Edits to a minibinder against an HNH domain-containing protein

The target was an HNH domain-containing protein from unclassified Geomicrobium.

Target sequence: MSTCELCGRHPVKCTTHHLLPKVEGGTFGETANLCIPCHKQIHALYTNQEIAARLTTIRALKEDAKLRSFIRWIRKQSPNTIPRTKKSNERRKKER

Starting binder sequence: SSEERDRRILEAITMNFYMTLENGGPASVAIRDAIEDAREEGVNPDMFAEVMMPVIVTALAREARQQ

Co-folded model of the target and the binder:
Amino acid sequence: MSTCELCGRHPVKCTTHHLLPKVEGGTFGETANLCIPCHKQIHALYTNQEIAARLTTIRALKEDAKLRSFIRWIRKQSPNTIPRTKKSNERRKKER
Amino acid sequence: SSEERDRRILEAITMNFYMTLENGGPASVAIRDAIEDAREEGVNPDMFAEVMMPVIVTALAREARQQ
């Protein structure tokens, strides 16, 4: 149990997120501890290529309009909530 | 543009709305949270109504059928 570096909730179960995704060359790069819902939401909204292009810092993630809205939402949920997530329509079109 | 910005935010609000319902939250909570989020982001209220009214009406009708 720790603090999520994206939403700030504490205590929550966190997983390791590579800020530059591993498939984009970030295997040995900077990481962040993110709660399960925040980690899942980043990948529900964005492909690894989109993350690598503009979302490689915690600041960039927090400033993103869609993630900012999700952060407000997840902070209202109980710490044990792991919401069901769906890939966005844009995300699904880009996965080929 | 401010229209494109508002559209992106409304997409996110809509996703949050459905996540609230799927987690078992009542439509009233999902509606309040959507309105609050739109107000905090400064979303154009006409665009909010255009996007969210059908979503809200559908959610209320579905909840009424479950009583």

Every structure and outcome described here came from a computer's prediction of the interface, and none was measured at the bench.

1. With the binder edit p.Gly25Lys, predicted affinity rose, and the variant became the running best. Gly25, in a loop, had made no consistent contact, whereas lysine just reached target Gln77. Binder Met15 also gained packing against target Ser88. These modest additions may have helped, although they offered only a partial explanation.

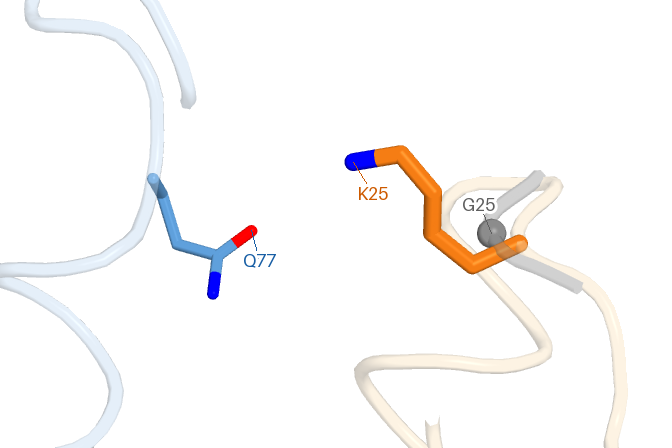
The edit p.Gly25Lys beside target Gln77, with the old residue in gray, the new one in orange and the target in blue. Throughout, dashed lines are the polar contacts of just the one model drawn; the text follows the consensus of the predictions, so the two can differ.

2. The variant p.Thr20Ile + p.Glu22Gln + p.Glu41Gln was a far poorer predicted binder. In helix 1, isoleucine packed against target Trp73 but lacked the hydroxyl that had hydrogen-bonded to it. The neutral glutamines gave up salt bridges, from position 22 to target Arg84 and from position 41, in helix 2, to target Arg68 and Arg72. Binder Arg8 also lost its bonds to target Tyr46 and Asp64. Any of these losses could have contributed.

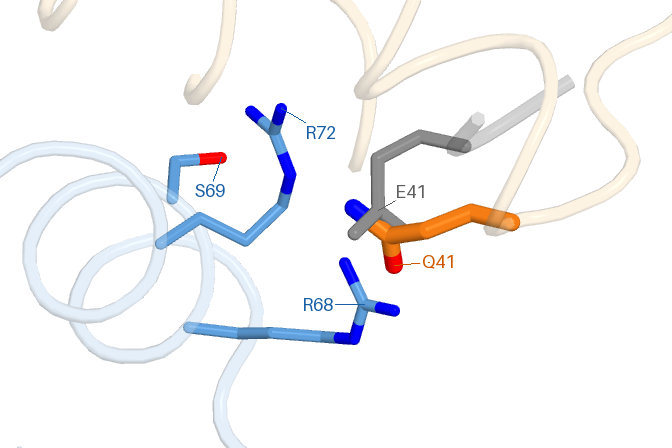
The edit p.Glu41Gln with target Arg68, Ser69 and Arg72.

3. Predicted affinity fell sharply with p.Glu11Ser + p.Thr20Leu, and the binder could not be placed reliably. Glu11, in helix 1, had formed a salt bridge with target Lys66 and hydrogen bonds to the backbone of target Asn89 and Glu90. Serine, short and neutral, probably could not replace these, and leucine had no hydroxyl to offer target Trp73.

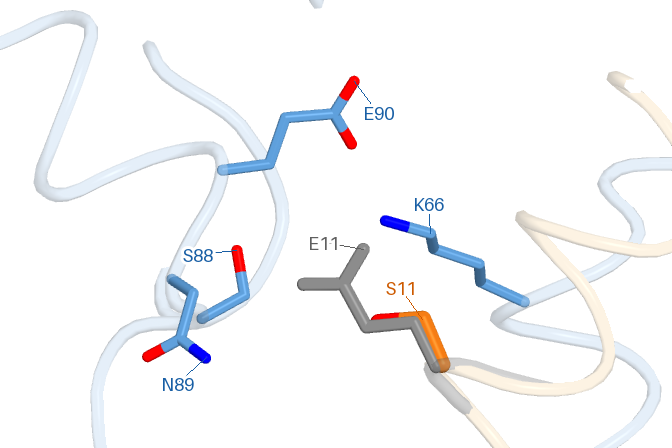
The edit p.Glu11Ser, overlaid on the earlier pose, with target Lys66, Ser88, Asn89 and Glu90.

4. The combination p.Glu11Leu + p.Asn16Asp + p.Thr20Ala was predicted to be severely damaging. No dependable arrangement emerged, leaving only the old contacts to interpret. Asn16, in helix 1, had hydrogen-bonded to the side chain and backbone of target Ser69, and aspartate kept its shape while lacking its amide donor. The other edits removed the carboxylate facing target Lys66 and the hydroxyl facing target Trp73.

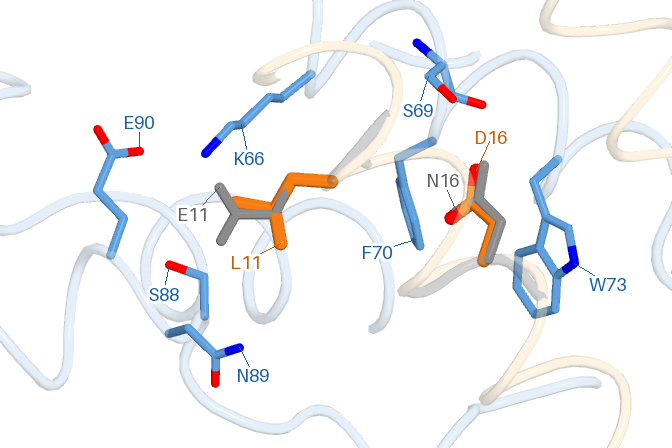
The edits p.Glu11Leu + p.Asn16Asp, overlaid on the earlier pose, with target residues including Lys66, Ser69 and Trp73.

5. On its own, p.Asn16Phe lowered predicted affinity greatly and left the binding geometry uncertain. Besides bonding to target Ser69, asparagine had packed against target Trp73 and bonded to it through the binder's backbone. A bulky ring without polar groups probably suited neither the space nor the bonding partners at this site.

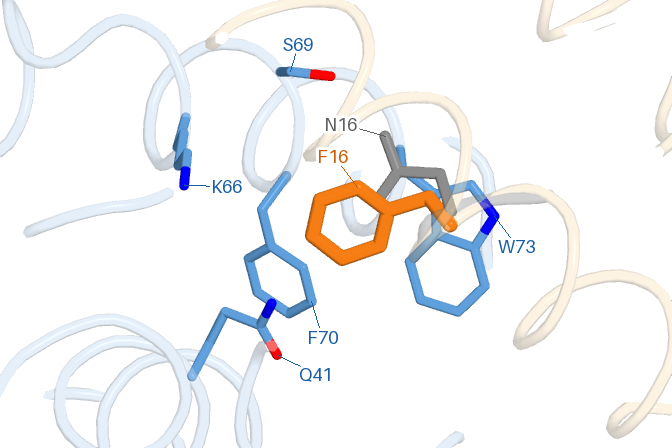
The edit p.Asn16Phe, overlaid on the earlier pose, with target residues including Ser69, Phe70 and Trp73.

6. The edit p.Asp33Glu gave a poorer predicted binder. Aspartate in helix 2 had formed a salt bridge with target Lys76, whereas glutamate only packed against it. In helix 1, Ile9, Glu11 and Met15 lost packing against target Ala65, Lys66 and Ser88, respectively. Since the charge was unchanged, the extra methylene presumably put the carboxylate out of position.

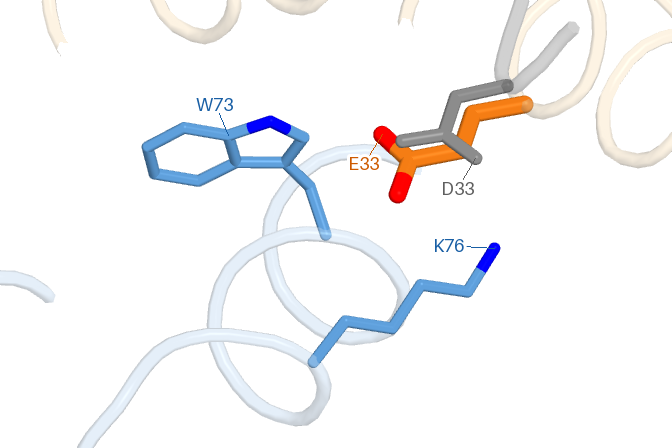
The edit p.Asp33Glu with target Trp73 and Lys76.

7. With p.Arg8Ala + p.Glu11Leu, predicted affinity fell. Alanine in helix 1 still lay against target Lys66 but gave up arginine's hydrogen bond to target Tyr46 and its salt bridges to target Asp64 and Glu90. Leu11 merely grazed that lysine and made none of glutamate's bonds. Some close approaches between like charges disappeared too, apparently without making up for the lost polar network.

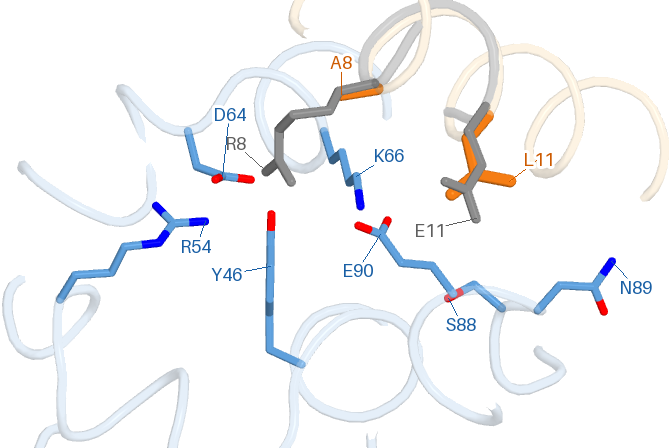
The edits p.Arg8Ala + p.Glu11Leu with target residues including Tyr46, Asp64, Lys66 and Glu90.

8. The variant p.Glu11Asn + p.Lys25Arg + p.Asp37Asn was a much poorer predicted binder, with no trustworthy placement. Asp37, in helix 2, had hydrogen-bonded to target Ser69 and paired with target Arg72. The loop edit preserved its charge, but the asparagines removed acids facing target Lys66 and Arg72, a plausible cost against so basic a surface.

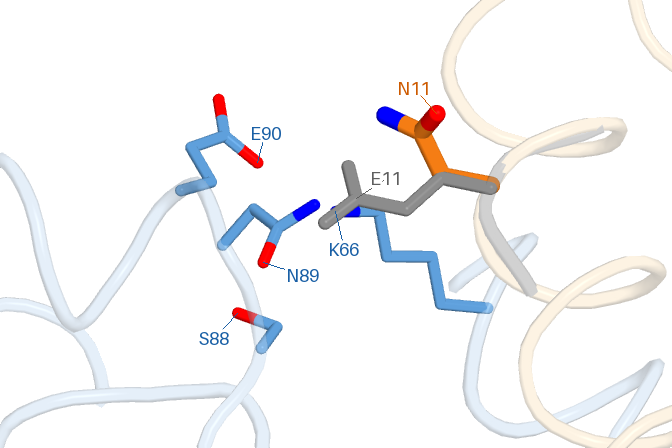
The edit p.Glu11Asn, overlaid on the earlier pose, with target Lys66, Ser88, Asn89 and Glu90.

9. Together, p.Glu22Ala + p.Glu40Ile were predicted to be highly damaging, and the complex could not be modelled with confidence. Glu22 had formed a salt bridge with target Arg84, while Glu40, in helix 2, had only brushed target Arg72. Loss of negative charge was again a possible cause, although neither edit was tested alone.

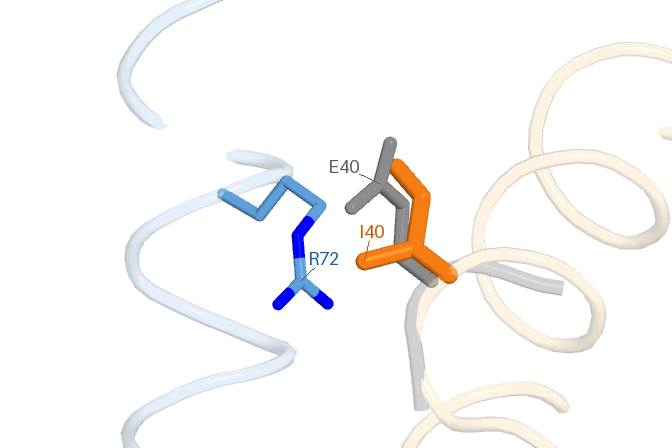
The edit p.Glu40Ile, overlaid on the earlier pose, with target Arg72.

10. Predicted affinity rose sharply with p.Asn23Leu + p.Ile56Met + p.Leu60Ala, and all three edits joined Lys25 in the running best. Asn23, in helix 1, had skimmed target Gln77 and Thr81. Leucine packed against target Trp73 and Thr81, and binder Lys25 gained a hydrogen bond to target Gln77. Added nonpolar cover for the tryptophan ring was a reasonable explanation. The helix 3 positions, 56 and 60, had no lasting target contact before or after, but their edits could have acted through the binder's fold.

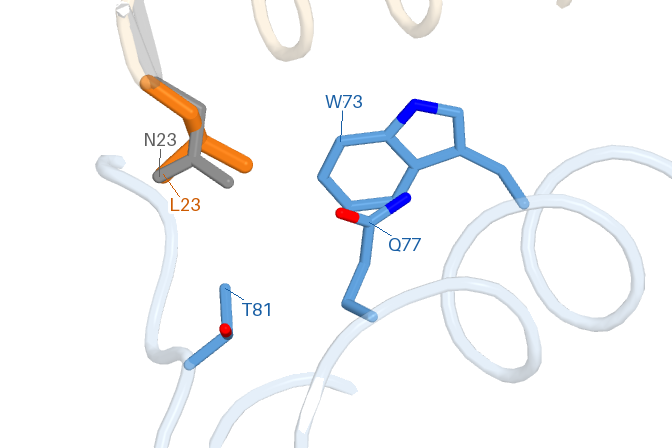
The edit p.Asn23Leu with target Trp73, Gln77 and Thr81.

11. The combination p.Glu11Ala + p.Ala12Gly + p.Glu36Gly gave a far poorer predicted binder than the new running best. Position 11 lost its salt bridge and hydrogen bonds, position 12 its packing against target Lys66, and position 36, in helix 2, its salt bridge to target Lys76. New bridges from binder Asp37 to target Lys76 and from binder Glu40 to target Arg72 did not compensate. The flexible glycines may also have weakened the helices.

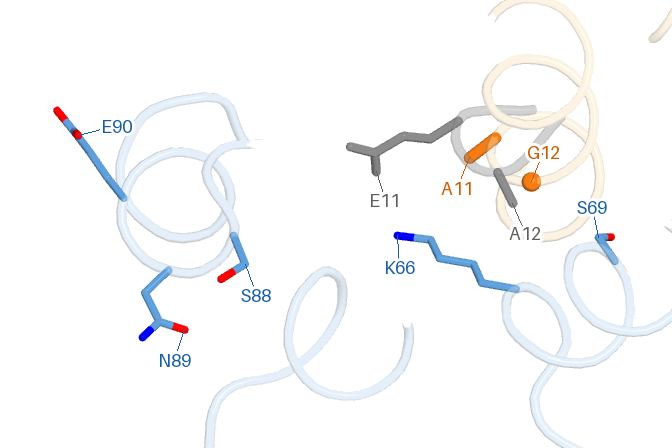
The edits p.Glu11Ala + p.Ala12Gly with target residues including Lys66, Ser69 and Asn89.

12. The pair p.Thr20Ser + p.Met47Arg was predicted to be advantageous and was carried into the running best. Serine shed threonine's methyl group while keeping the hydrogen bond to target Trp73. Binder Asp37 and Glu40 gained packing against target Ser69 and Arg72, respectively. The smaller side chain may have let helix 2 settle closer, but Arg47 in helix 3 could have contributed indirectly, despite making no stable target contact.

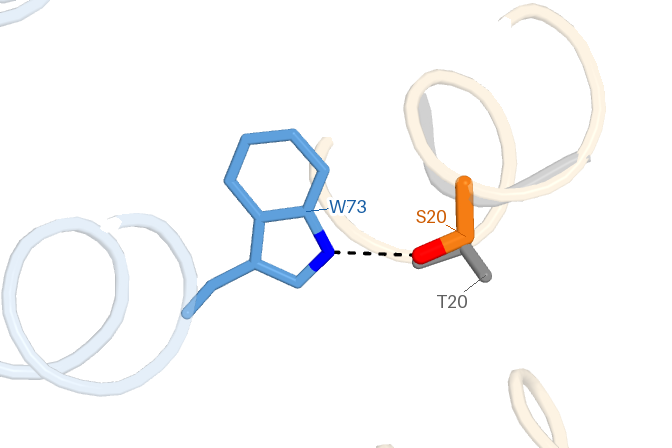
The edit p.Thr20Ser with target Trp73.

13. With p.Arg8Tyr + p.Glu36Arg + p.Glu41Val, predicted affinity fell steeply and no reliable binding mode remained. Tyrosine could not reproduce the salt bridge from Arg8 to target Glu90, and valine removed the acid paired with target Arg68 and Arg72. Arg36 put a positive charge where glutamate had met target Lys76, possibly turning attraction into repulsion.

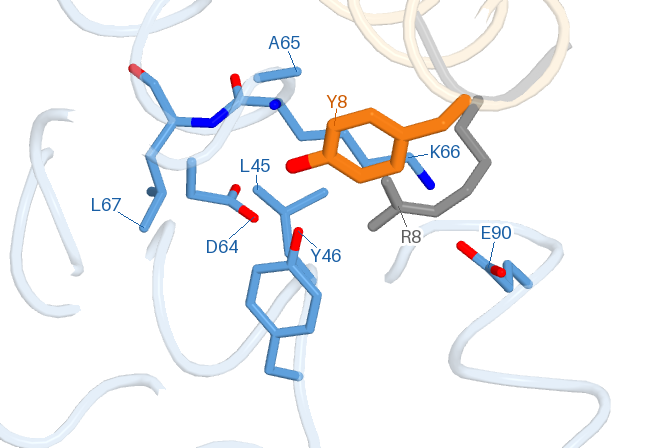
The edit p.Arg8Tyr, overlaid on the earlier pose, with target residues including Tyr46, Lys66 and Glu90.

14. The variant p.Glu11Asp + p.Asp33Glu was a much poorer predicted binder. The shorter Asp11 lost the bridge to target Lys66 and the bonds to the target backbone, yet stayed near the like charge of target Glu90. The longer Glu33 again failed to bridge to target Lys76. Both edits conserved charge, suggesting that reach mattered as well.

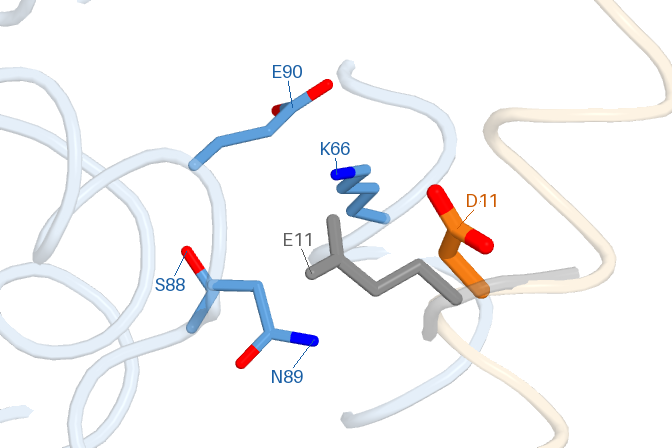
The edit p.Glu11Asp with target Lys66, Ser88, Asn89 and Glu90.

15. The pair p.Ser20Arg + p.Glu41Lys was predicted to be strongly damaging, leaving the binder's position unresolved. Arginine replaced the small hydroxyl-bearing residue beside target Trp73, and lysine reversed the charge facing target Arg68 and Arg72. Crowding and repulsion were both plausible, but could not be separated.

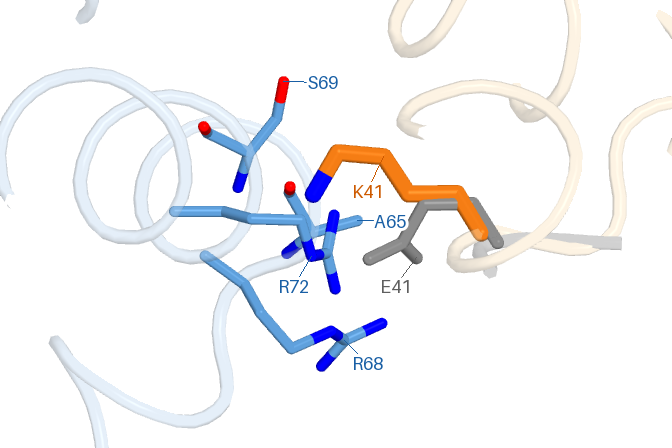
The edit p.Glu41Lys, overlaid on the earlier pose, with target Ala65, Arg68, Ser69 and Arg72.

16. After p.Ile13Leu + p.Met15Gly, both in helix 1, predicted affinity fell. Position 13 touched target Ser69 lightly with either side chain, whereas glycine abandoned methionine's packing against target Leu45 and Ser88. Among other shifts, binder Ile9 lost its packing against target Ala65, and binder Glu11 its bond to target Asn89. The missing methionine seemed the likelier cause, although it was not isolated.

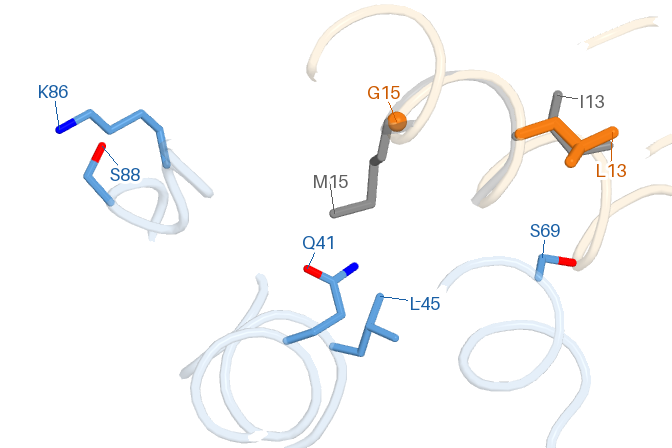
The edits p.Ile13Leu + p.Met15Gly with target residues including Leu45, Ser69 and Ser88.

The best design overall was variant 12, a far better predicted binder than the start, with a confidently modelled interface. It carried p.Thr20Ser + p.Asn23Leu + p.Gly25Lys + p.Met47Arg + p.Ile56Met + p.Leu60Ala.

Final binder sequence: SSEERDRRILEAITMNFYMSLELGKPASVAIRDAIEDAREEGVNPDRFAEVMMPVMVTAAAREARQQ

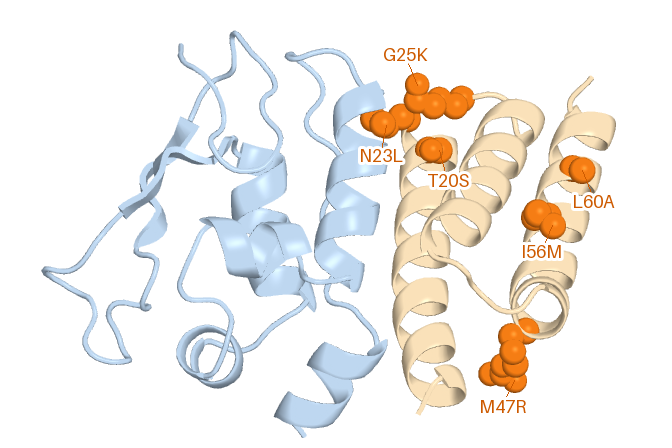
The final complex, with the target in pale blue, the binder in pale orange and the side chains that differ from the start as orange spheres.

The predictions favored a closely fitted helix 1 around target Trp73: an amide at binder position 16 that also bonded to target Ser69, a small hydroxyl-bearing residue at 20, and nonpolar side chains at 19 and 23. Met19, which was never varied, also lay against target Phe70 and Pro83, while binder Met15 covered target Leu45. On either side, binder Arg8 and Glu11 supplied long, charged side chains to the region of target Tyr46, Lys66, Asn89 and Glu90, and binder Lys25 reached target Gln77.

They also favored acids facing the target's basic residues: binder Glu22 opposite target Arg84, binder Asp33 and Glu36 opposite target Lys76, binder Asp37 opposite target Arg72, and binder Glu41 opposite target Arg68 and Arg72. Single edits argued against phenylalanine at binder position 16 and a longer acid at 33. Combined edits argued, less specifically, against neutralizing or reversing these acids, replacing Arg8 or Glu11, removing the hydroxyl at 20, or putting glycine into the contacting helices.